Residue swaps in a minibinder against a Flavobacteriaceae bactofilin

The binder covered a largely hydrophobic surface near the C-terminal end of a bactofilin family protein from Flavobacteriaceae, formed by two stretches of strand and the loop between them. The target sequence may represent a single domain. All structures, and all gains, losses and neutral effects described here, were computed rather than measured.

Target sequence: MEPTSALNNLITKNTKIKGDISSESDIRIDGEVEGSILTTAKIVIGKSGKVTGKIQCENADFEGTFNGELKVNQVLSLKSSAVIEGDVVVGKLAVEPGASFNASCTMGGAAVKSLKDDQKGRSEKSA

Starting binder, a 64-residue minibinder: MSEEERMIEEMFEKMYKEFLENGSGTLKFDAKKYKSLSPEGQELYERSKKRMLKLMEEVAEANN

The two are predicted to dock like this:
């Protein structure tokens, strides 16, 4: 019984990729990526990981370094060693003590209160 | 109030004002500054950051 991360993509330490990565699975980055990374799943940048360019994903946990454009549809979580610069669009942002964050940040919650707004508007018109 | 506490409050007030006015803005959390703070300053810094991040969520929900 092999312990496996076969359902995950791993860019190991001391590996450098220049280009584009596209996946439907989780991606863990312990090496360097210069370019774009797109997944419909989760990205993890490990403590030794460094990404420059563009990331788009559903959720993200960063311990390492990112510089560029970052879009996380749901939650971006920064651990204490994380260093983020650039432009960031996220649903939610969690920042542990000691993390470095120097970025333009926009939070965009999809329809989190849409049920409430719809119910309010329709109820008031039923008079 | 200590000079350290005043500096922390002013820093977060600037970020708070920007987000309140625009619904977005530049966030700057600096590891070197955090590490240079006294234990009491670090505690205030973290409380202020948590409050700021909660405000950002509330602003985002109000604008959607």
């Amino acid at each position: 019984m092999e312990p496996t991360s076969a359902l995950n993509n791993l860019i190991t330490k001391n590996t450098k990729i220049k280009g584009d990565i596209s996946s439907e699975s989780d991606i863990r980055i312990d090496g360097e990526v210069e370019g774009s990374i797109l997944t419909t799943a989760k990205i993890v940048i490990g403590k030794s990981g460094k990404v420059t360019g563009k990331i788009q994903c559903e959720n993200a946990d960063f311990e390492g370094t990112f510089n560029g454009e970052l879009k996380v549809n749901q939650v971006l979580s920064l651990k204490s060693s994380a260093v983020i610069e650039g432009d960031v669009v996220v649903g939610k942002l969690a920042v542990e003590p000691g993390a470095s964050f120097n970025a333009s940040c926009t939070m965009g919650g999809a329809a989190v209160k849409s049920l409430k707004d719809d119910q309010k508007g329709r109820s008031e018109k039923s008079a | 109030m200590s000079e350290e506490e005043r500096m922390i409050e002013e820093m977060f007030e600037k970020m708070y004002k920007e987000f309140l006015e625009n619904g977005s803005g530049t966030l700057k959390f600096d590891a070197k500054k955090y590490k240079s703070l006294s234990p009491e300053g670090q505690e205030l810094y973290e409380r202020s950051k948590k409050r700021m991040l909660k405000l950002m969520e509330e602003v985002a929900e109000a604008n959607n």

In the starting model, the binder's strand paired with the target's through backbone hydrogen bonds from G25, L27 and F29 to target C105, A103 and F101, respectively. The binder's third helix lay across target K92, L93, V95, P97 and M107. Throughout, residues numbered up to 64 belong to the binder and higher numbers to the target. Each variant was made from, and compared with, the best design up to that point, termed the template.

(1) K28N, K49L and N64Q were examined together, and predicted binding was enhanced. On the strand, K28 had rested against target N102, whereas N28 hydrogen-bonded to it. In the third helix, L49 gave up the lysine's hydrogen bonds to the backbone of target V95 and E96, but kept contact with V95 and added P97, both suitable partners for leucine. The terminal N64 had touched target G109, while Q64 only grazed G108. The pose shifted, and binder E57 gained a salt bridge to target K92. No single swap could be credited, and all three entered the template.

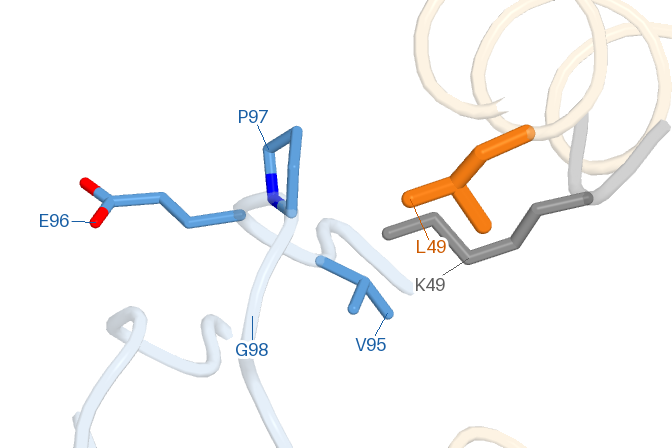
K49L beside target V95, E96, P97 and G98, with the old side chain in gray, the new one in orange and target residues in blue. The close-ups each come from a single predicted structure, whose polar contacts are dashed; only those that persist from model to model count as bonds in the text.

(2) The A60T variant was scored, and the computed verdict was detrimental. Both alanine and threonine at this third-helix position contacted target M107, so the contacts did not explain the loss. Threonine's hydroxyl and weaker preference for helices may have suited the site less well.

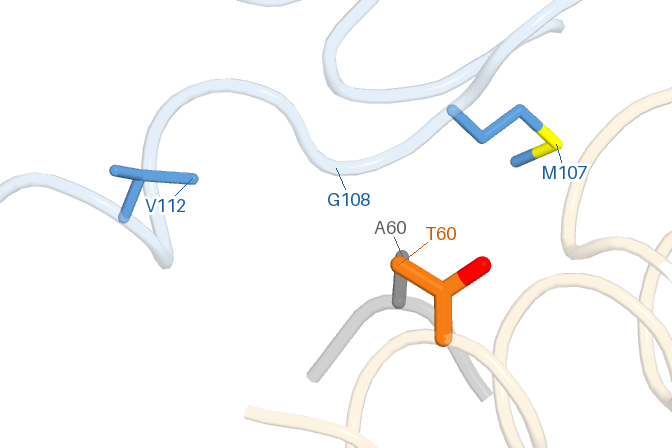
A60T with target M107, G108 and V112.

(3) L27F was predicted to render the binder less potent than the template. Like leucine, F27 lay against target F101 and C105 and kept the strand's backbone hydrogen bond to A103. With the same partners retained, the cause was uncertain, although a rigid ring may have fitted the space less comfortably.

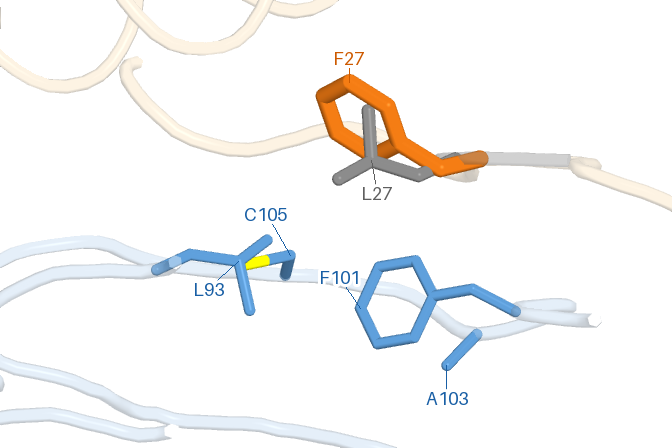
L27F among target L93, F101, A103 and C105.

(4) Together, D30E, L49V and L53K appeared to leave predicted affinity far lower. The variant could not be placed reliably on the target. In the template, the loop residue D30 had only brushed target A99 and S100, while L49 covered V95 and P97 and L53 covered L93 and V95. Shortening one helix leucine and replacing the other with a charged residue plausibly disrupted this hydrophobic patch, but the effects were not separated.

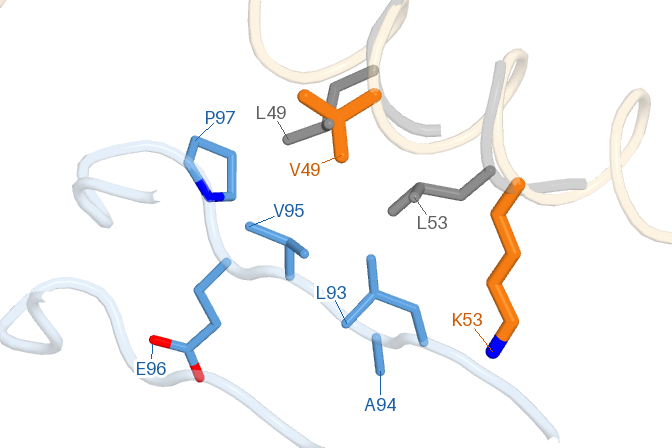
L53K and L49V laid onto the template's pose, near target L93, V95 and P97.

(5) Scoring F29Y suggested much poorer binding. F29, on the strand, had nestled against target V95 and F101 and hydrogen-bonded to the F101 backbone, but no dependable pose emerged with tyrosine. The only addition was a hydroxyl, which suggested that this nonpolar site lacked the room or a polar partner for it.

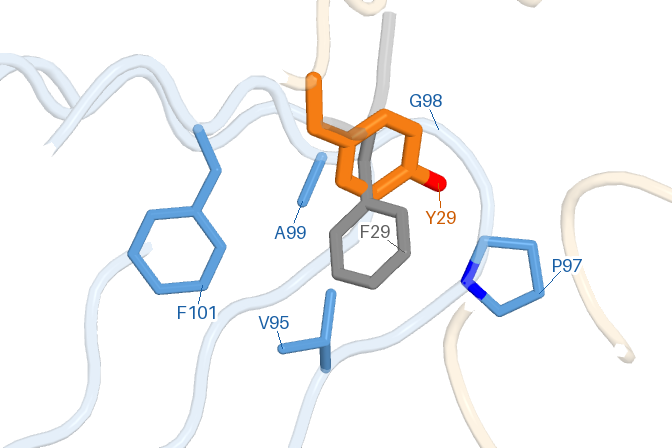
F29Y near target V95, P97, A99 and F101.

(6) Our model estimated that L27K greatly diminished binding. The position of the binder on the target became uncertain. Lysine would have brought a charge to where leucine met target F101 and C105, probably at a heavy cost in lost hydration. Taken with L27F, this pointed to a need for both nonpolar character and a leucine-like shape.

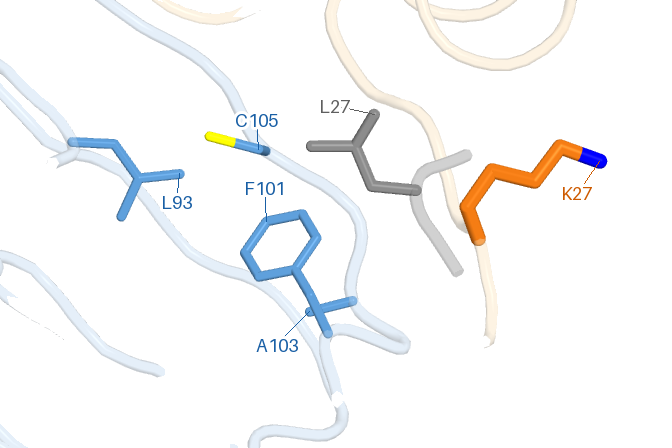
L27K among target L93, F101, A103 and C105.

(7) A31G was examined next, and computed binding was greatly enhanced. This residue, in the second helix, kept its backbone hydrogen bond to target S100 and gained another to the backbone of A99. Removing the methyl group may have let the main chain approach the target's loop more closely or adopt a geometry less accessible to alanine. G31 was carried into the template.

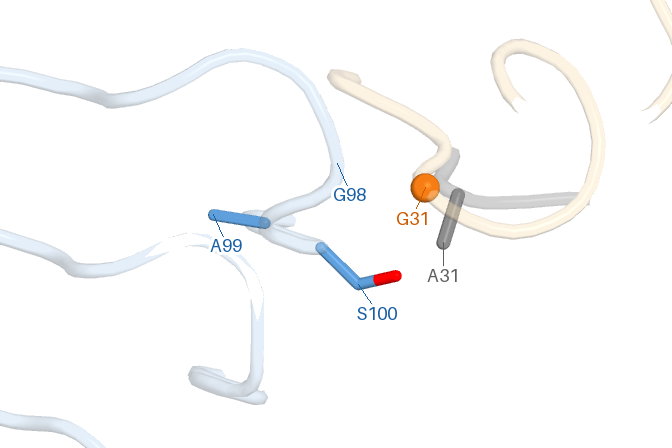
A31G beside target G98, A99 and S100.

(8) For F29N, the predicted effect was strongly detrimental. Asparagine retained both the backbone bond and the contact with target F101, and added a hydrogen bond to the A99 backbone. However, it lost the contact with V95, the pose shifted, and binder G31 lost its own bond to A99. The new polar interaction apparently could not make up for the missing ring.

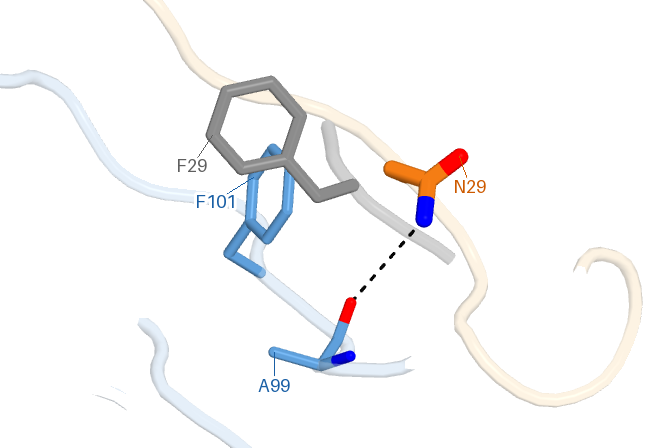
F29N with target A99 and F101, the template laid onto the new pose.

(9) G31H was expected to make the binder less potent. Histidine kept the bond to target S100, and it both touched G98 and hydrogen-bonded to that residue's backbone. The backbone bond to A99, seen with glycine but not alanine, was again absent, and the new contacts seemed not to compensate.

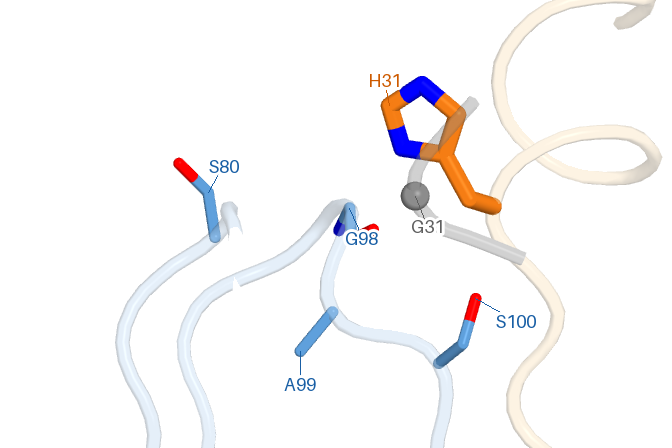
G31H near target S80, G98, A99 and S100.

(10) It seemed that F29I left modelled affinity far lower. No convincing complex was obtained. Isoleucine is hydrophobic and favors strands, but it is shorter than phenylalanine and branches near the backbone, so it may have filled the space by target V95 and F101 poorly. Together with the tyrosine and asparagine variants, this suggested a specific preference for an unsubstituted phenyl ring.

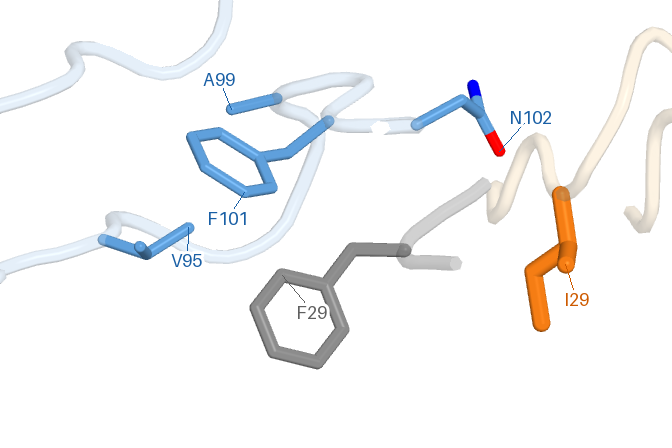
F29I laid onto the template's pose, with target V95, A99, F101 and N102.

(11) Calculations on G31L suggested much poorer binding. The model no longer settled on a binding arrangement. Leucine probably obstructed the close backbone approach to target A99 and S100. Size alone did not account for the result, since histidine had been less damaging, perhaps because it could hydrogen-bond to the loop.

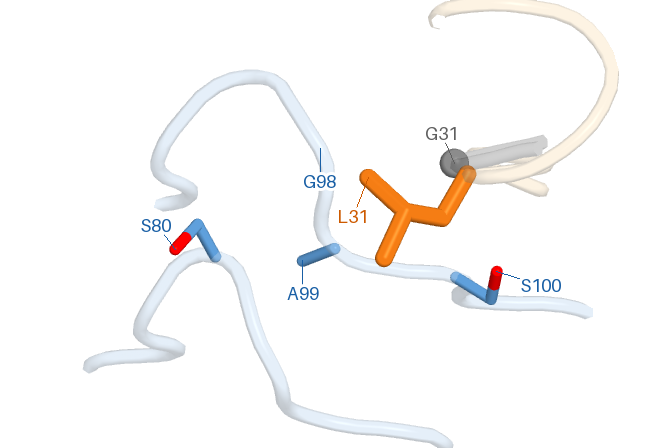
G31L laid onto the template's pose, near target S80, G98, A99 and S100.

(12) G25Y, N28F and G31Y together were estimated to diminish binding severely. The resulting pose was too uncertain to interpret. Large rings replaced G25, which had paired with the backbone of target C105, N28, which had hydrogen-bonded to N102, and G31, which had bonded to A99 and S100. The earlier swaps at position 31 made G31Y a likely contributor, although the other two could also have mattered.

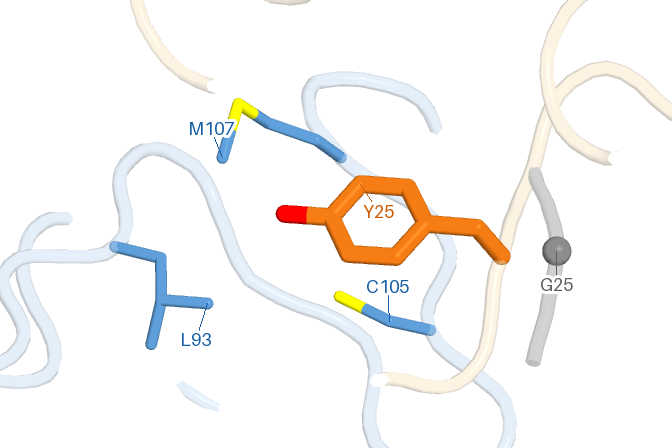
G25Y laid onto the template's pose, with target L93, C105 and M107.

(13) When V59I was examined, predicted binding was enhanced. In the third helix, valine had made no persistent contact with the target, whereas isoleucine, one carbon longer, reached target M107. Binder N63 also gained a hydrogen bond to the M107 backbone, while binder F19 lost contact with that residue. The methionine may have been better held against the helix in this arrangement. I59 became part of the template.

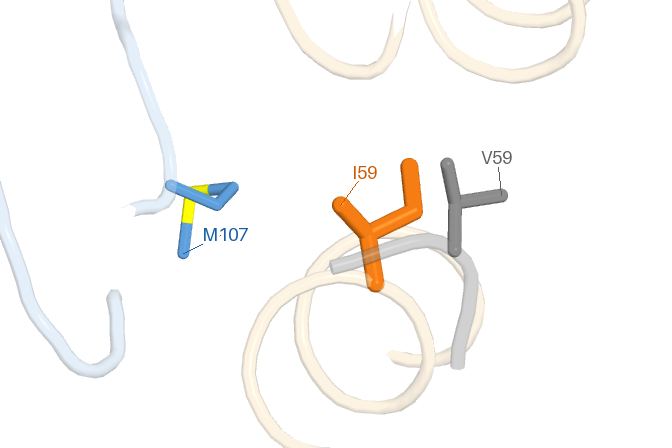
V59I beside target M107.

(14) T26P was scored, and the model judged it detrimental. Both residues at this strand position only skimmed target A103 and S104. Elsewhere, binder I59 and N63 lost their interactions with target M107, and F19 regained its contact. Proline restricts the backbone and lacks an amide hydrogen, so it may have distorted the strand enough to disturb more distant contacts.

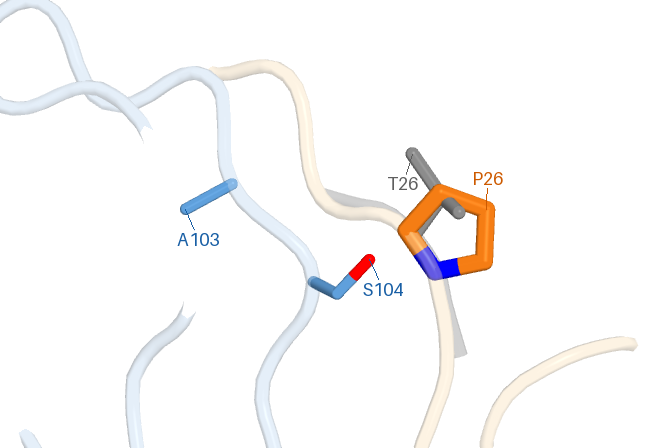
T26P with target A103 and S104, the template laid onto the new pose.

(15) In combination, E46F, M56K and E57I were predicted to render the binder far less potent. The variant had no well-defined position on the target. All three swaps lay in the third helix, where E46 had touched target P97, M56 had lain against L93 and M107, and E57 had formed the salt bridge to K92. Introducing a charge between hydrophobic residues and removing an ion pair were both plausible causes, but no swap was tested alone.

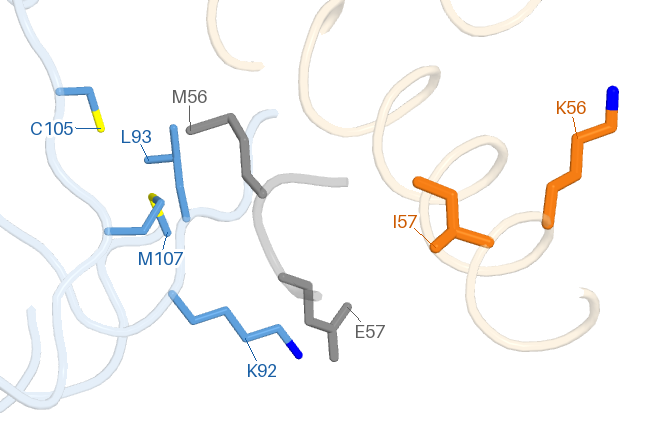
M56K and E57I laid onto the template's pose, near target K92, L93, C105 and M107.

(16) G25V appeared to leave computed affinity much lower. The strand's backbone hydrogen bond to target C105 survived, but binder F19 lost contact with C105, M56 with L93, and I59 with M107, while F19 touched M107 instead. A side chain in place of glycine seemed to crowd the surrounding hydrophobic cluster, which would also be consistent with the variant containing G25Y.

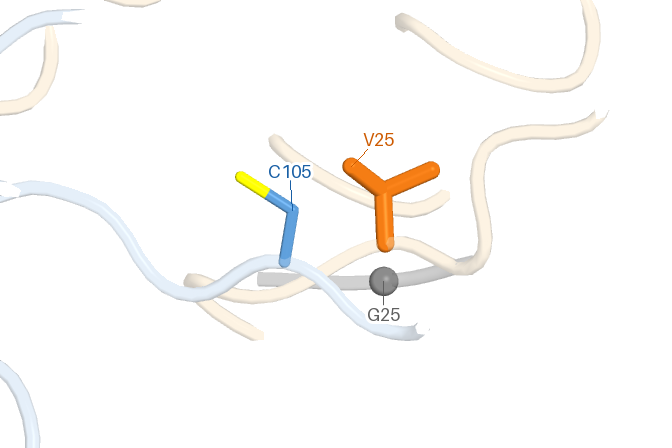
G25V with target C105, the template laid onto the new pose.

(17) Scoring K32E suggested essentially unchanged binding. Lysine and glutamate at this second-helix position each made only marginal contact with target S100. The charge reversal probably mattered little because the side chain lay at the margin of the interface. The template kept K32.

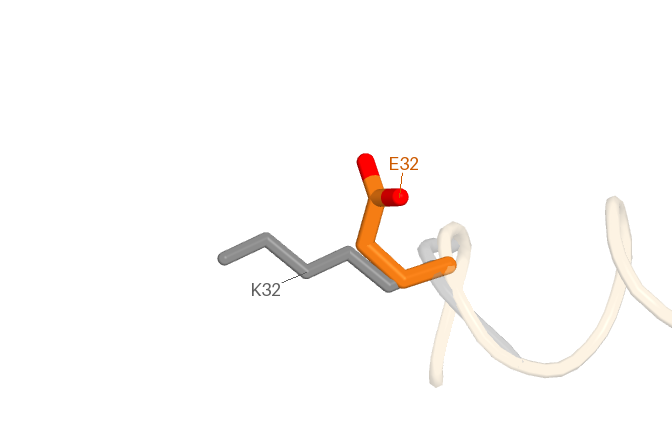
K32E, with no target residue close enough to be drawn.

(18) Our model estimated that I59R sharply diminished binding. Unlike isoleucine, arginine made no lasting contact with target M107 or any other target residue. Binder N63 lost its bond to the M107 backbone, F19 its contact with C105, and M56 its contact with L93. A long, charged side chain appeared to unsettle the cluster that isoleucine had helped to complete.

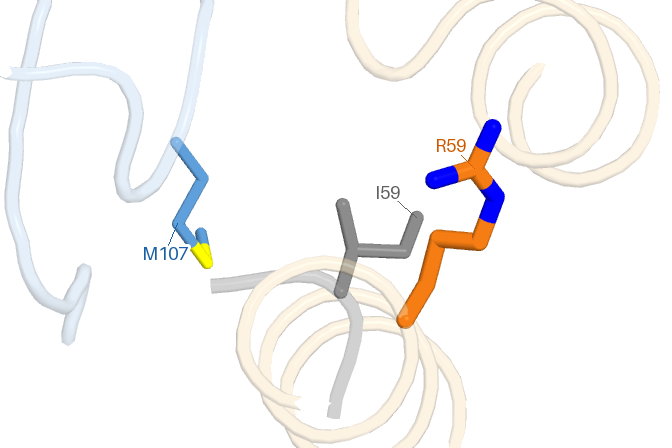
I59R near target M107.

The best design overall was variant 13, carrying K28N, A31G, K49L, V59I and N64Q. Its interface was modelled with confidence, and it was predicted to bind far better than the starting binder.

Final binder sequence: MSEEERMIEEMFEKMYKEFLENGSGTLNFDGKKYKSLSPEGQELYERSLKRMLKLMEEIAEANQ

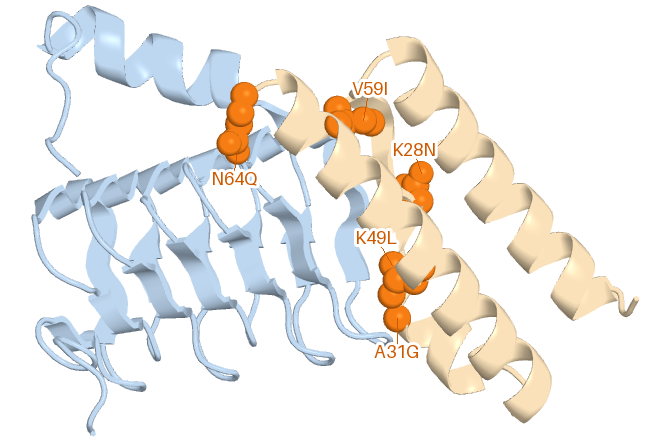
The whole final complex, with the target in pale blue, the binder in pale orange and the side chains that differ from the start as orange spheres.

For this target, the predictions favored a binder strand paired through its backbone with target F101, A103 and C105. On that strand, they favored leucine at 27 and phenylalanine at 29, facing target C105, F101 and V95, where even conservative replacements scored worse. They also favored glycine at binder positions 25 and 31, the latter allowing backbone hydrogen bonds to both target A99 and S100.

Along the third helix, the preferred design presented nonpolar side chains: L49, L53 and M56 over target L93, V95 and P97, and I59 and a small A60 against M107. Polar interactions bordered this core, from binder N28 to target N102, E57 to K92, and N63 to the M107 backbone. Positions 28, 49, 53, 56 and 57 were changed only in combination, so their individual requirements were less certain, while position 32 tolerated either charge. The predictions disfavored charged or polar groups within the hydrophobic contacts, added bulk at either glycine, and proline in the pairing strand.